The target is a DHHA1 domain-containing protein from Poales.

Target sequence, possibly a single domain: MWWCHQGLPIMVFSTDEASNKAVIYAGVPADAPNGFKVLDWLTPSIAPLKGKGGGGKNGLAQGQGSDASRVKEAMELATQIASMKLS

Starting nanobody, numbered sequentially along its chain: EVQLVESGGGLVQAGGSLRLSCVASGIDLGSNPMAWYRQPPGNERDWVATIYERATTYADSVKGRFTVSRDNAKNTLYLQMNSLEPEDTATYYCWDQTNEIWGQGTLVTVSS

All structures and binding outcomes described here come from computation, and none has been measured.

What happens when the binder's CDR2 takes the mutation Y52S? Predicted binding is far weaker. Tyr52 lies against the target's helical residues Pro44 and Ile81, whereas the serine candidate cannot be placed reliably. A small polar side chain probably leaves this nonpolar patch uncovered.

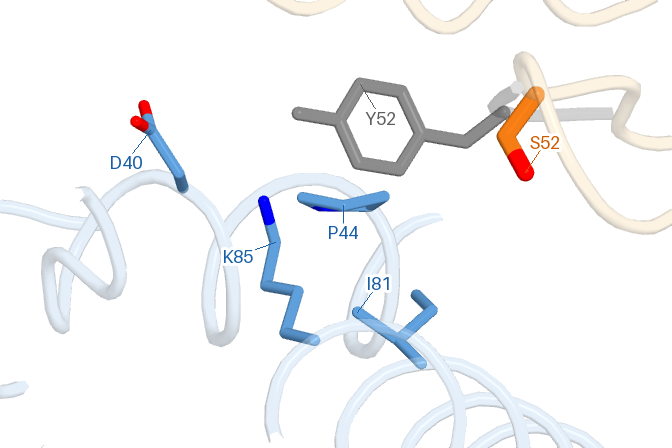
Y52S is shown near target Pro44 and Ile81, with the old side chain gray, the new one orange and target residues blue. Dashes in these pictures mark polar contacts in a single prediction; a bond that most other predictions lack is treated as absent in the text.

How does T50L, also in CDR2, compare with the parent, the best design so far? It is predicted to be tolerated, with no clear gain, so the parent stays. Leucine touches the target's Leu77 just as threonine does, suggesting room for a modest hydrophobic group. Elsewhere, binder Arg45 loses its backbone hydrogen bond to target Lys50.

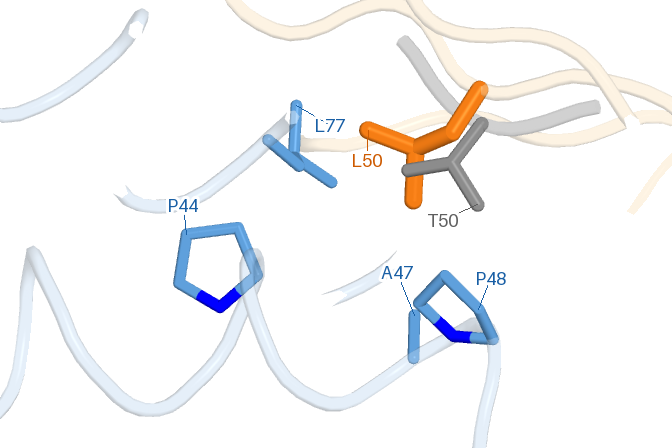
T50L is shown with target Pro44, Ala47, Pro48 and Leu77.

What does P33K do in CDR1? It is predicted to be severely damaging. Binder Pro33 rests against target Pro44, and with lysine no dependable binding arrangement emerges. A long, charged side chain seems ill suited to this nonpolar contact.

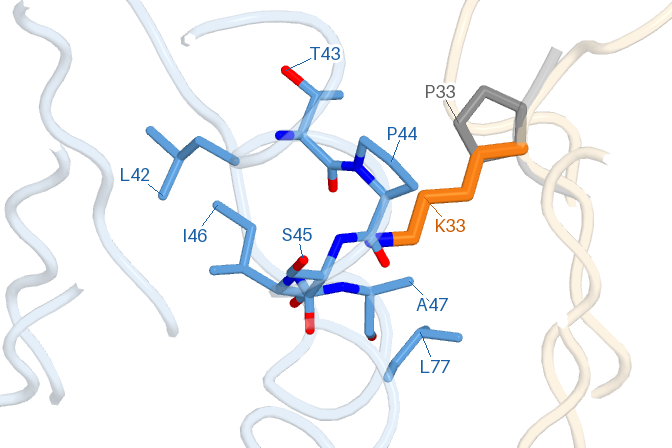
P33K, overlaid on the parent's pose, is shown near target Thr43, Pro44 and Ala47.

How does the CDR2 pair A55V/Y58L fare? This candidate is a better predicted binder and becomes the parent. Binder Val55 keeps alanine's contacts with target Gln80 and Met84 and also reaches Ile81, while position 58 only grazes target Glu73 before and after. Hydrogen bonds shift too: binder Arg54 and Asp60 gain them to target Met84 and Glu73, as binder Thr56 and Thr57 lose theirs to target Gln80 and Glu76. Valine's fuller coverage of the helix is a plausible cause, but neither mutation is tested alone.

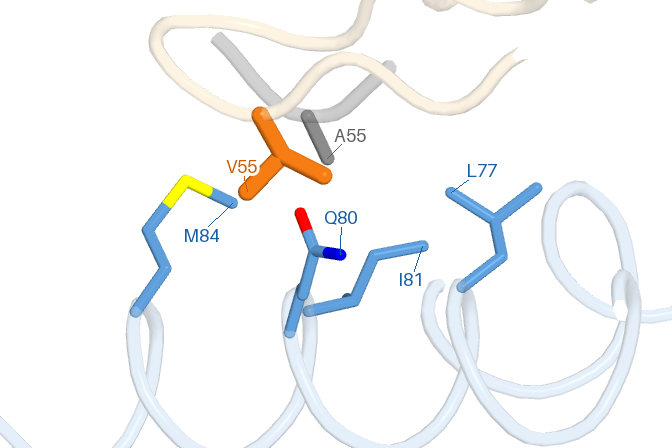
A55V is shown with target Gln80, Ile81 and Met84.

What follows from Y52I? It is predicted to impair binding and is set aside. In this parent, Tyr52 touches target Pro44, Ile81, Met84 and Lys85, and hydrogen-bonds to that lysine. Isoleucine keeps the nonpolar partners but loses Lys85, and the binder's Pro33, Arg54 and Val55 also give up contacts. Hydrophobicity apparently cannot replace tyrosine's reach and hydroxyl.

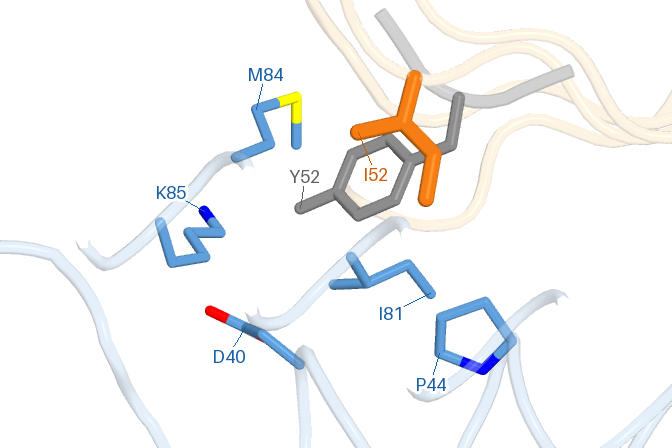
Y52I is shown with target Pro44, Ile81, Met84 and Lys85.

Where does R54Q/Q97W, spanning CDR2 and CDR3, leave the design? Predicted binding is about the same, and the parent is kept. Binder Gln54 still touches target Met84 but lacks arginine's hydrogen bonds to the Met84 backbone and Ser87. Binder Trp97 adds target Ala47 to glutamine's contacts with Thr43 and Pro44. A loss and a gain may cancel, or both mutations may matter little.

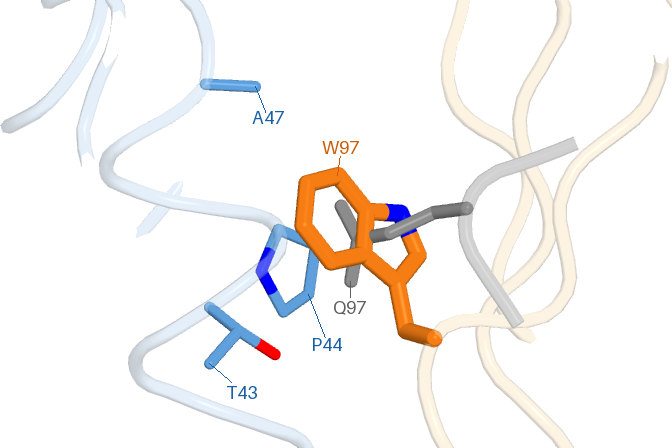
Q97W is shown with target Thr43, Pro44 and Ala47.

What about R54L on its own? The candidate is a much poorer predicted binder. Leucine stays against target Met84 but cannot make arginine's hydrogen bonds, and binder Asp60 loses its bond to target Glu73. Glutamine also lacks arginine's bonds, so their loss may not be the whole explanation. This spot by the target's C-terminus may prefer a polar residue, or Trp97 may have compensated in the paired candidate.

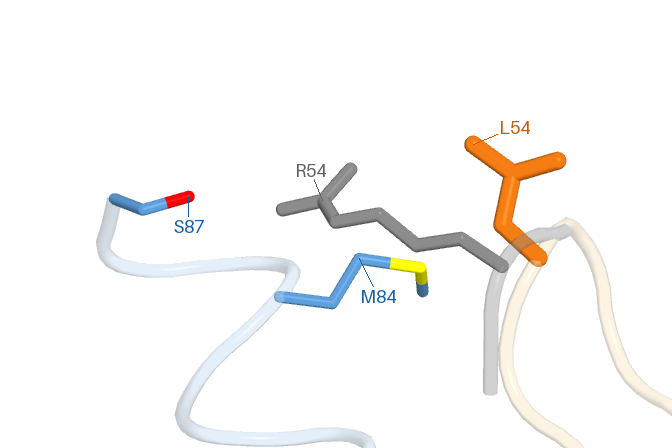
R54L is shown with target Met84 and Ser87.

How does the binder respond to P33E? Predicted binding weakens sharply. Proline's contact with target Pro44 gives way to a complex that cannot be modelled with confidence. Since lysine behaves similarly, the trouble is probably length or charge of either sign.

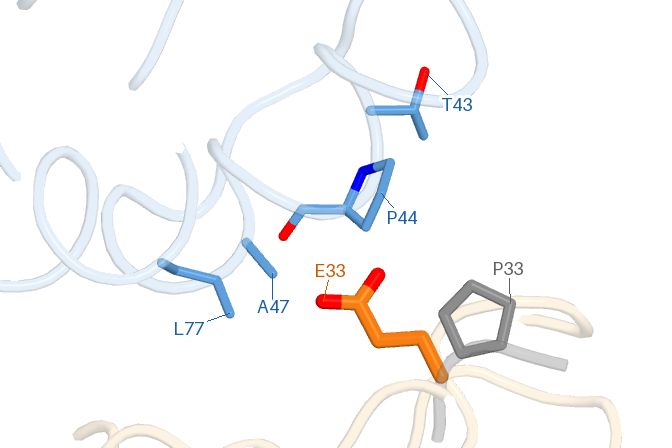
P33E is shown with target Thr43, Pro44, Ala47 and Leu77.

What comes of P33T/L58M? The pair is predicted to be tolerated, without displacing the parent. Binder Thr33 preserves the contact with target Pro44, consistent with a compact, uncharged residue fitting here. Binder Met58 has no consistent partner, where leucine only brushed target Glu73. Binder Tyr52 and Trp95 gain contacts with target Asp40 and Ala47, while binder Arg54 and Asp60 lose hydrogen bonds.

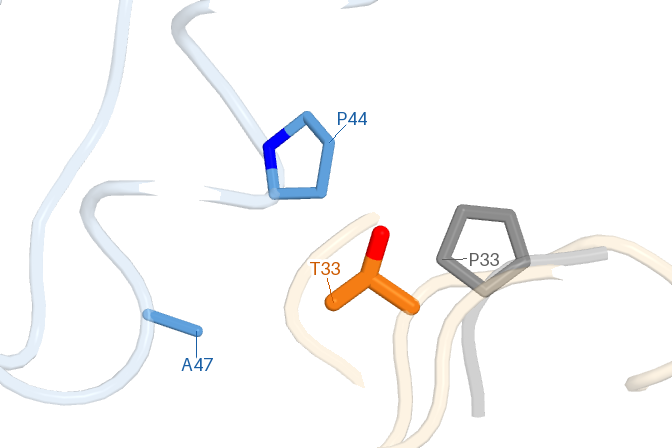
P33T is shown with target Pro44 and Ala47.

What is the effect of T50W? It is predicted to be highly damaging. Binder Thr50 sits against target Leu77, and the tryptophan candidate finds no convincing placement. Given that leucine is accommodated, the large rigid ring probably overfills the space.

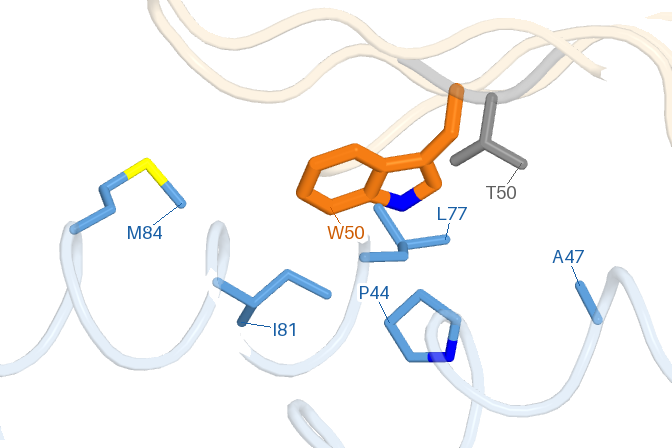
T50W is shown with target Pro44, Ala47 and Leu77.

How does Y52D turn out? Predicted binding is much weaker. Tyrosine spans target Pro44, Ile81, Met84 and Lys85, but aspartate yields no trustworthy complex. Although it could in principle pair with the lysine, it is short and would bring a charge into a largely nonpolar patch.

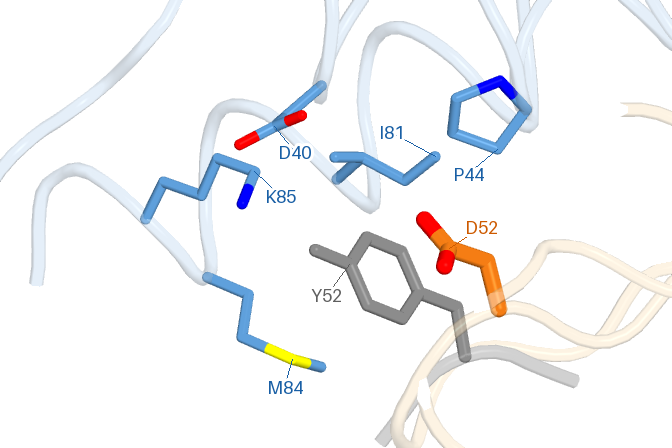
Y52D is shown with target Asp40, Pro44, Ile81, Met84 and Lys85.

What does E100D change in CDR3? It is predicted to be advantageous and is carried forward. Asp100 keeps glutamate's salt bridge to Lys52, on a target strand, and now also lies against that residue. Binder Tyr37 gains a hydrogen bond to the target's Lys50 backbone, and binder Thr50 and Trp95 reach target Ala47, though the bond from binder Asp60 to target Glu73 goes. The shorter side chain may let the surfaces sit closer.

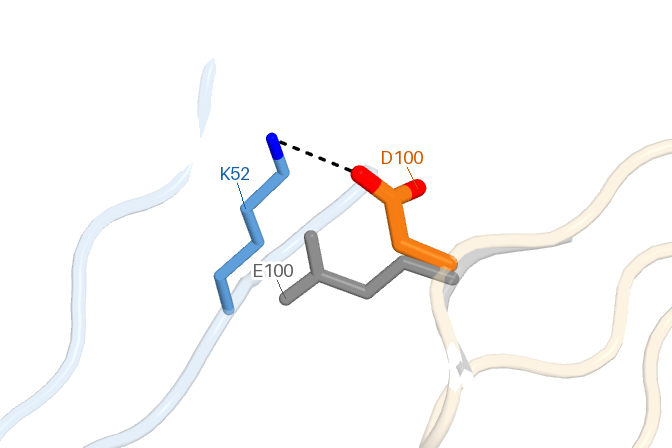
E100D is shown with target Lys52, the parent overlaid on the candidate's pose.

And Q97L, in the same loop? It is predicted to improve binding, making this candidate the parent. Leucine gives up glutamine's hydrogen bonds to the backbone of target Thr43 and Gly51 but keeps touching Thr43 and Ala47. Binder Tyr37 adds a hydrogen bond to the target's Pro48 backbone. Nonpolar contact seems worth more here than glutamine's bonds, which water could also supply.

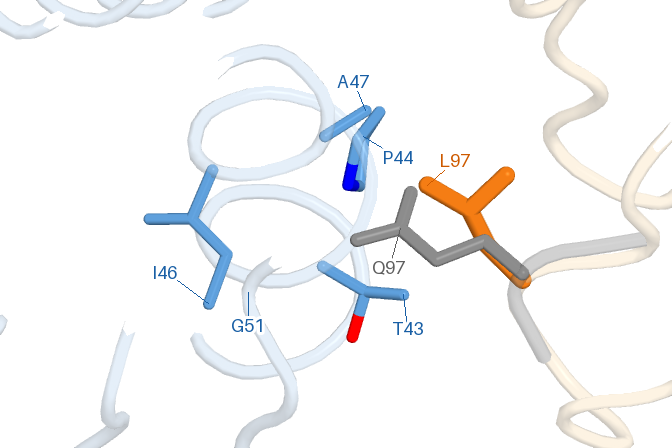
Q97L is shown with target Thr43, Ala47 and Gly51.

How does T50E compare? It is predicted to impair binding greatly. Glutamate touches target Pro44 as well as threonine's partner Leu77, which likely buries a charge among nonpolar groups. Binder Tyr37 also loses its hold on target Pro48 and Lys50, and a new salt bridge from binder Glu44 to that lysine does not appear to compensate.

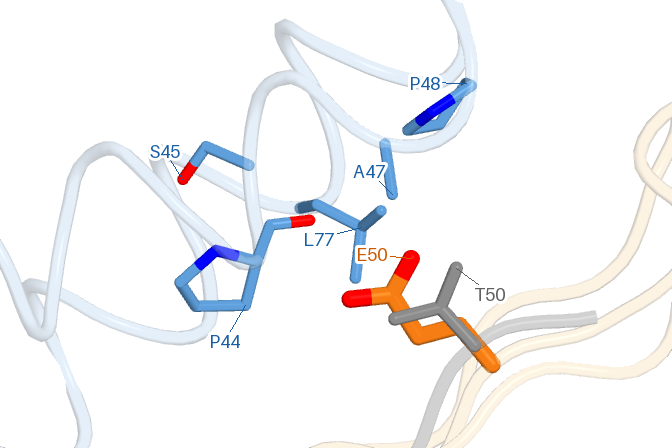
T50E is shown with target Pro44, Ala47, Pro48 and Leu77.

What results from T57V in CDR2? Predicted binding is stronger, and the mutation is retained. Binder Thr57 touches target Leu77 and hydrogen-bonds to Gln80, whereas valine drops that bond and nestles against Glu76 and Leu77. Binder Arg54 also regains its hydrogen bond to target Ser87. Exchanging a hydroxyl for a methyl probably suits the hydrophobic surroundings of the target's leucine.

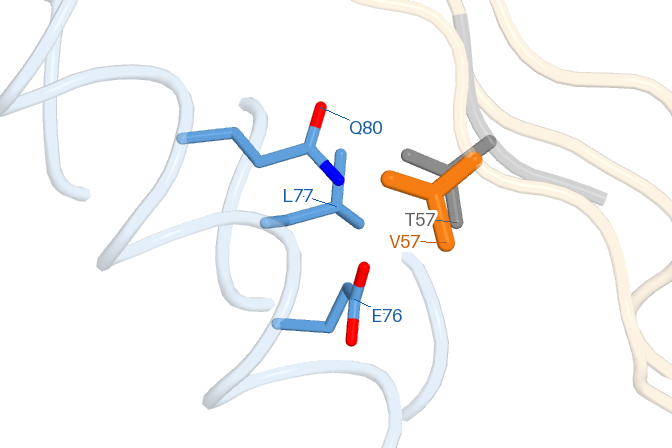
T57V is shown with target Glu76, Leu77 and Gln80.

What does D100W do? Predicted binding is essentially unchanged, so aspartate stays. Tryptophan forfeits the salt bridge but lies against target Gly51 and Lys52. Binder Trp47 gains a contact with target Ala47, while binder Tyr37 and Trp95 lose some along the same target loop. Close contact with the target's Lys52 may therefore count for as much as charge pairing.

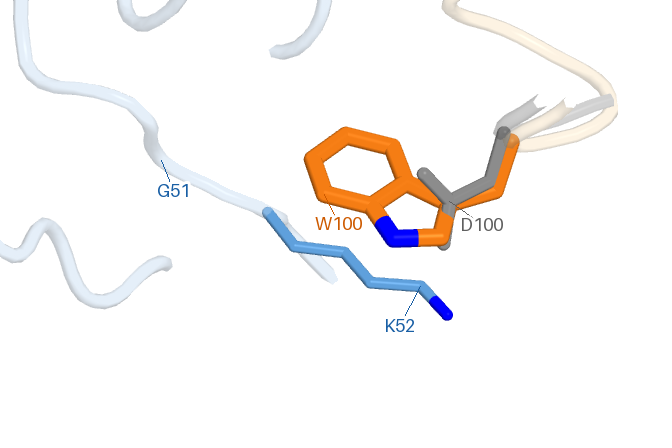
D100W is shown with target Gly51 and Lys52.

How does P33T/L97Q perform? This is a far poorer predicted binder. Binder Thr33 still meets target Pro44, and binder Gln97 recovers its hydrogen bonds to the backbone of target Thr43 and Gly51. However, binder Tyr52 and Glu53 lose contacts with target Lys85, and binder Arg54 loses its bond to target Ser87. Undoing Q97L plausibly contributes, but Thr33, though tolerated in an earlier pair, may share responsibility.

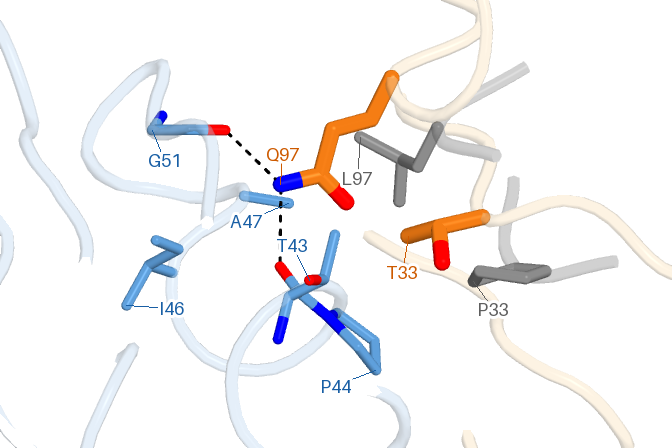
P33T/L97Q is shown with target Thr43, Pro44, Ala47 and Gly51.

What is the outcome of Y52W? It is predicted to be damaging, and the parent stands. Binder Tyr52 now reaches target Asp40, Pro44, Ile81, Met84 and Lys85, hydrogen-bonding to the last. Tryptophan retains only Pro44 and Ile81, suggesting that tyrosine's shape and hydroxyl matter beyond simply being aromatic.

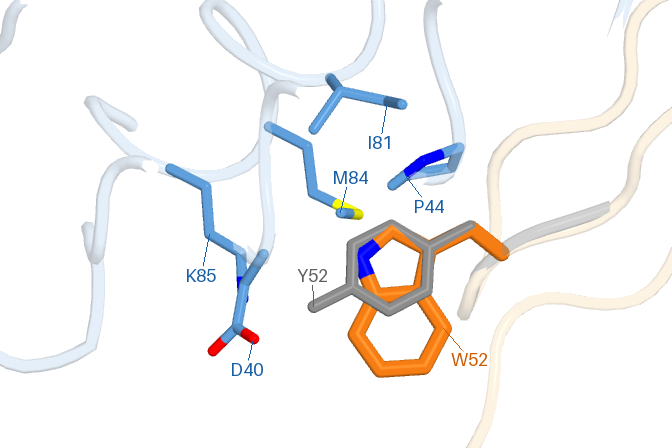
Y52W is shown with target Asp40, Pro44, Ile81, Met84 and Lys85.

The best design overall carries A55V/T57V/Y58L/Q97L/E100D. It is a far better predicted binder than the start, with a confidently modelled interface.

Its sequence is: EVQLVESGGGLVQAGGSLRLSCVASGIDLGSNPMAWYRQPPGNERDWVATIYERVTVLADSVKGRFTVSRDNAKNTLYLQMNSLEPEDTATYYCWDLTNDIWGQGTLVTVSS

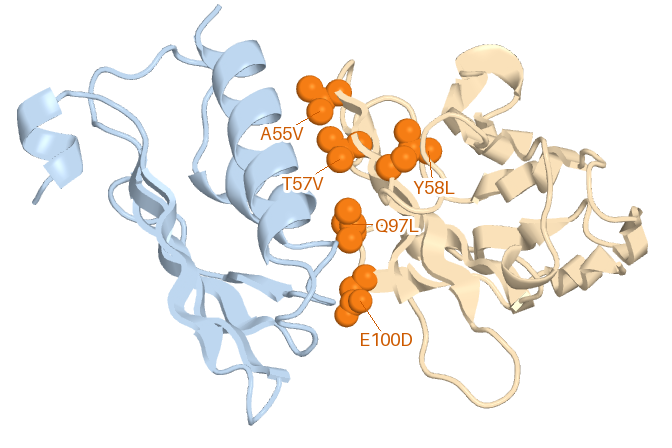
The final complex shows the target in pale blue, the binder in pale orange and the mutated side chains as orange spheres.

The predictions favor a binder that closely covers the target's nonpolar surface at Pro44, Ala47, Leu77, Ile81 and Met84. Binder Tyr52 is central, outperforming every replacement tried. Position 33 appears to need something compact and uncharged, preferably proline, and position 50 accepts threonine or leucine. Modest hydrophobic side chains are favored at 57 and 97, and probably at 55, although Val55 arrives together with the more peripheral Leu58.

Around this core, the predictions favor binder Arg54 hydrogen-bonding near the target's C-terminus, and aspartate or tryptophan at 100 against target Lys52. Binder Tyr37, Arg45, Trp47 and Trp95 line the target's Ala47 to Lys50 loop, and binder Asp46, Glu53 and Asp60 form salt bridges with target Arg70, Lys85 and Lys72, though none of these is tested by mutation. The choices to avoid in the binder are charge at 33, 50 or 52, a bulky ring at 50, leucine at 54 and any loss of Tyr52.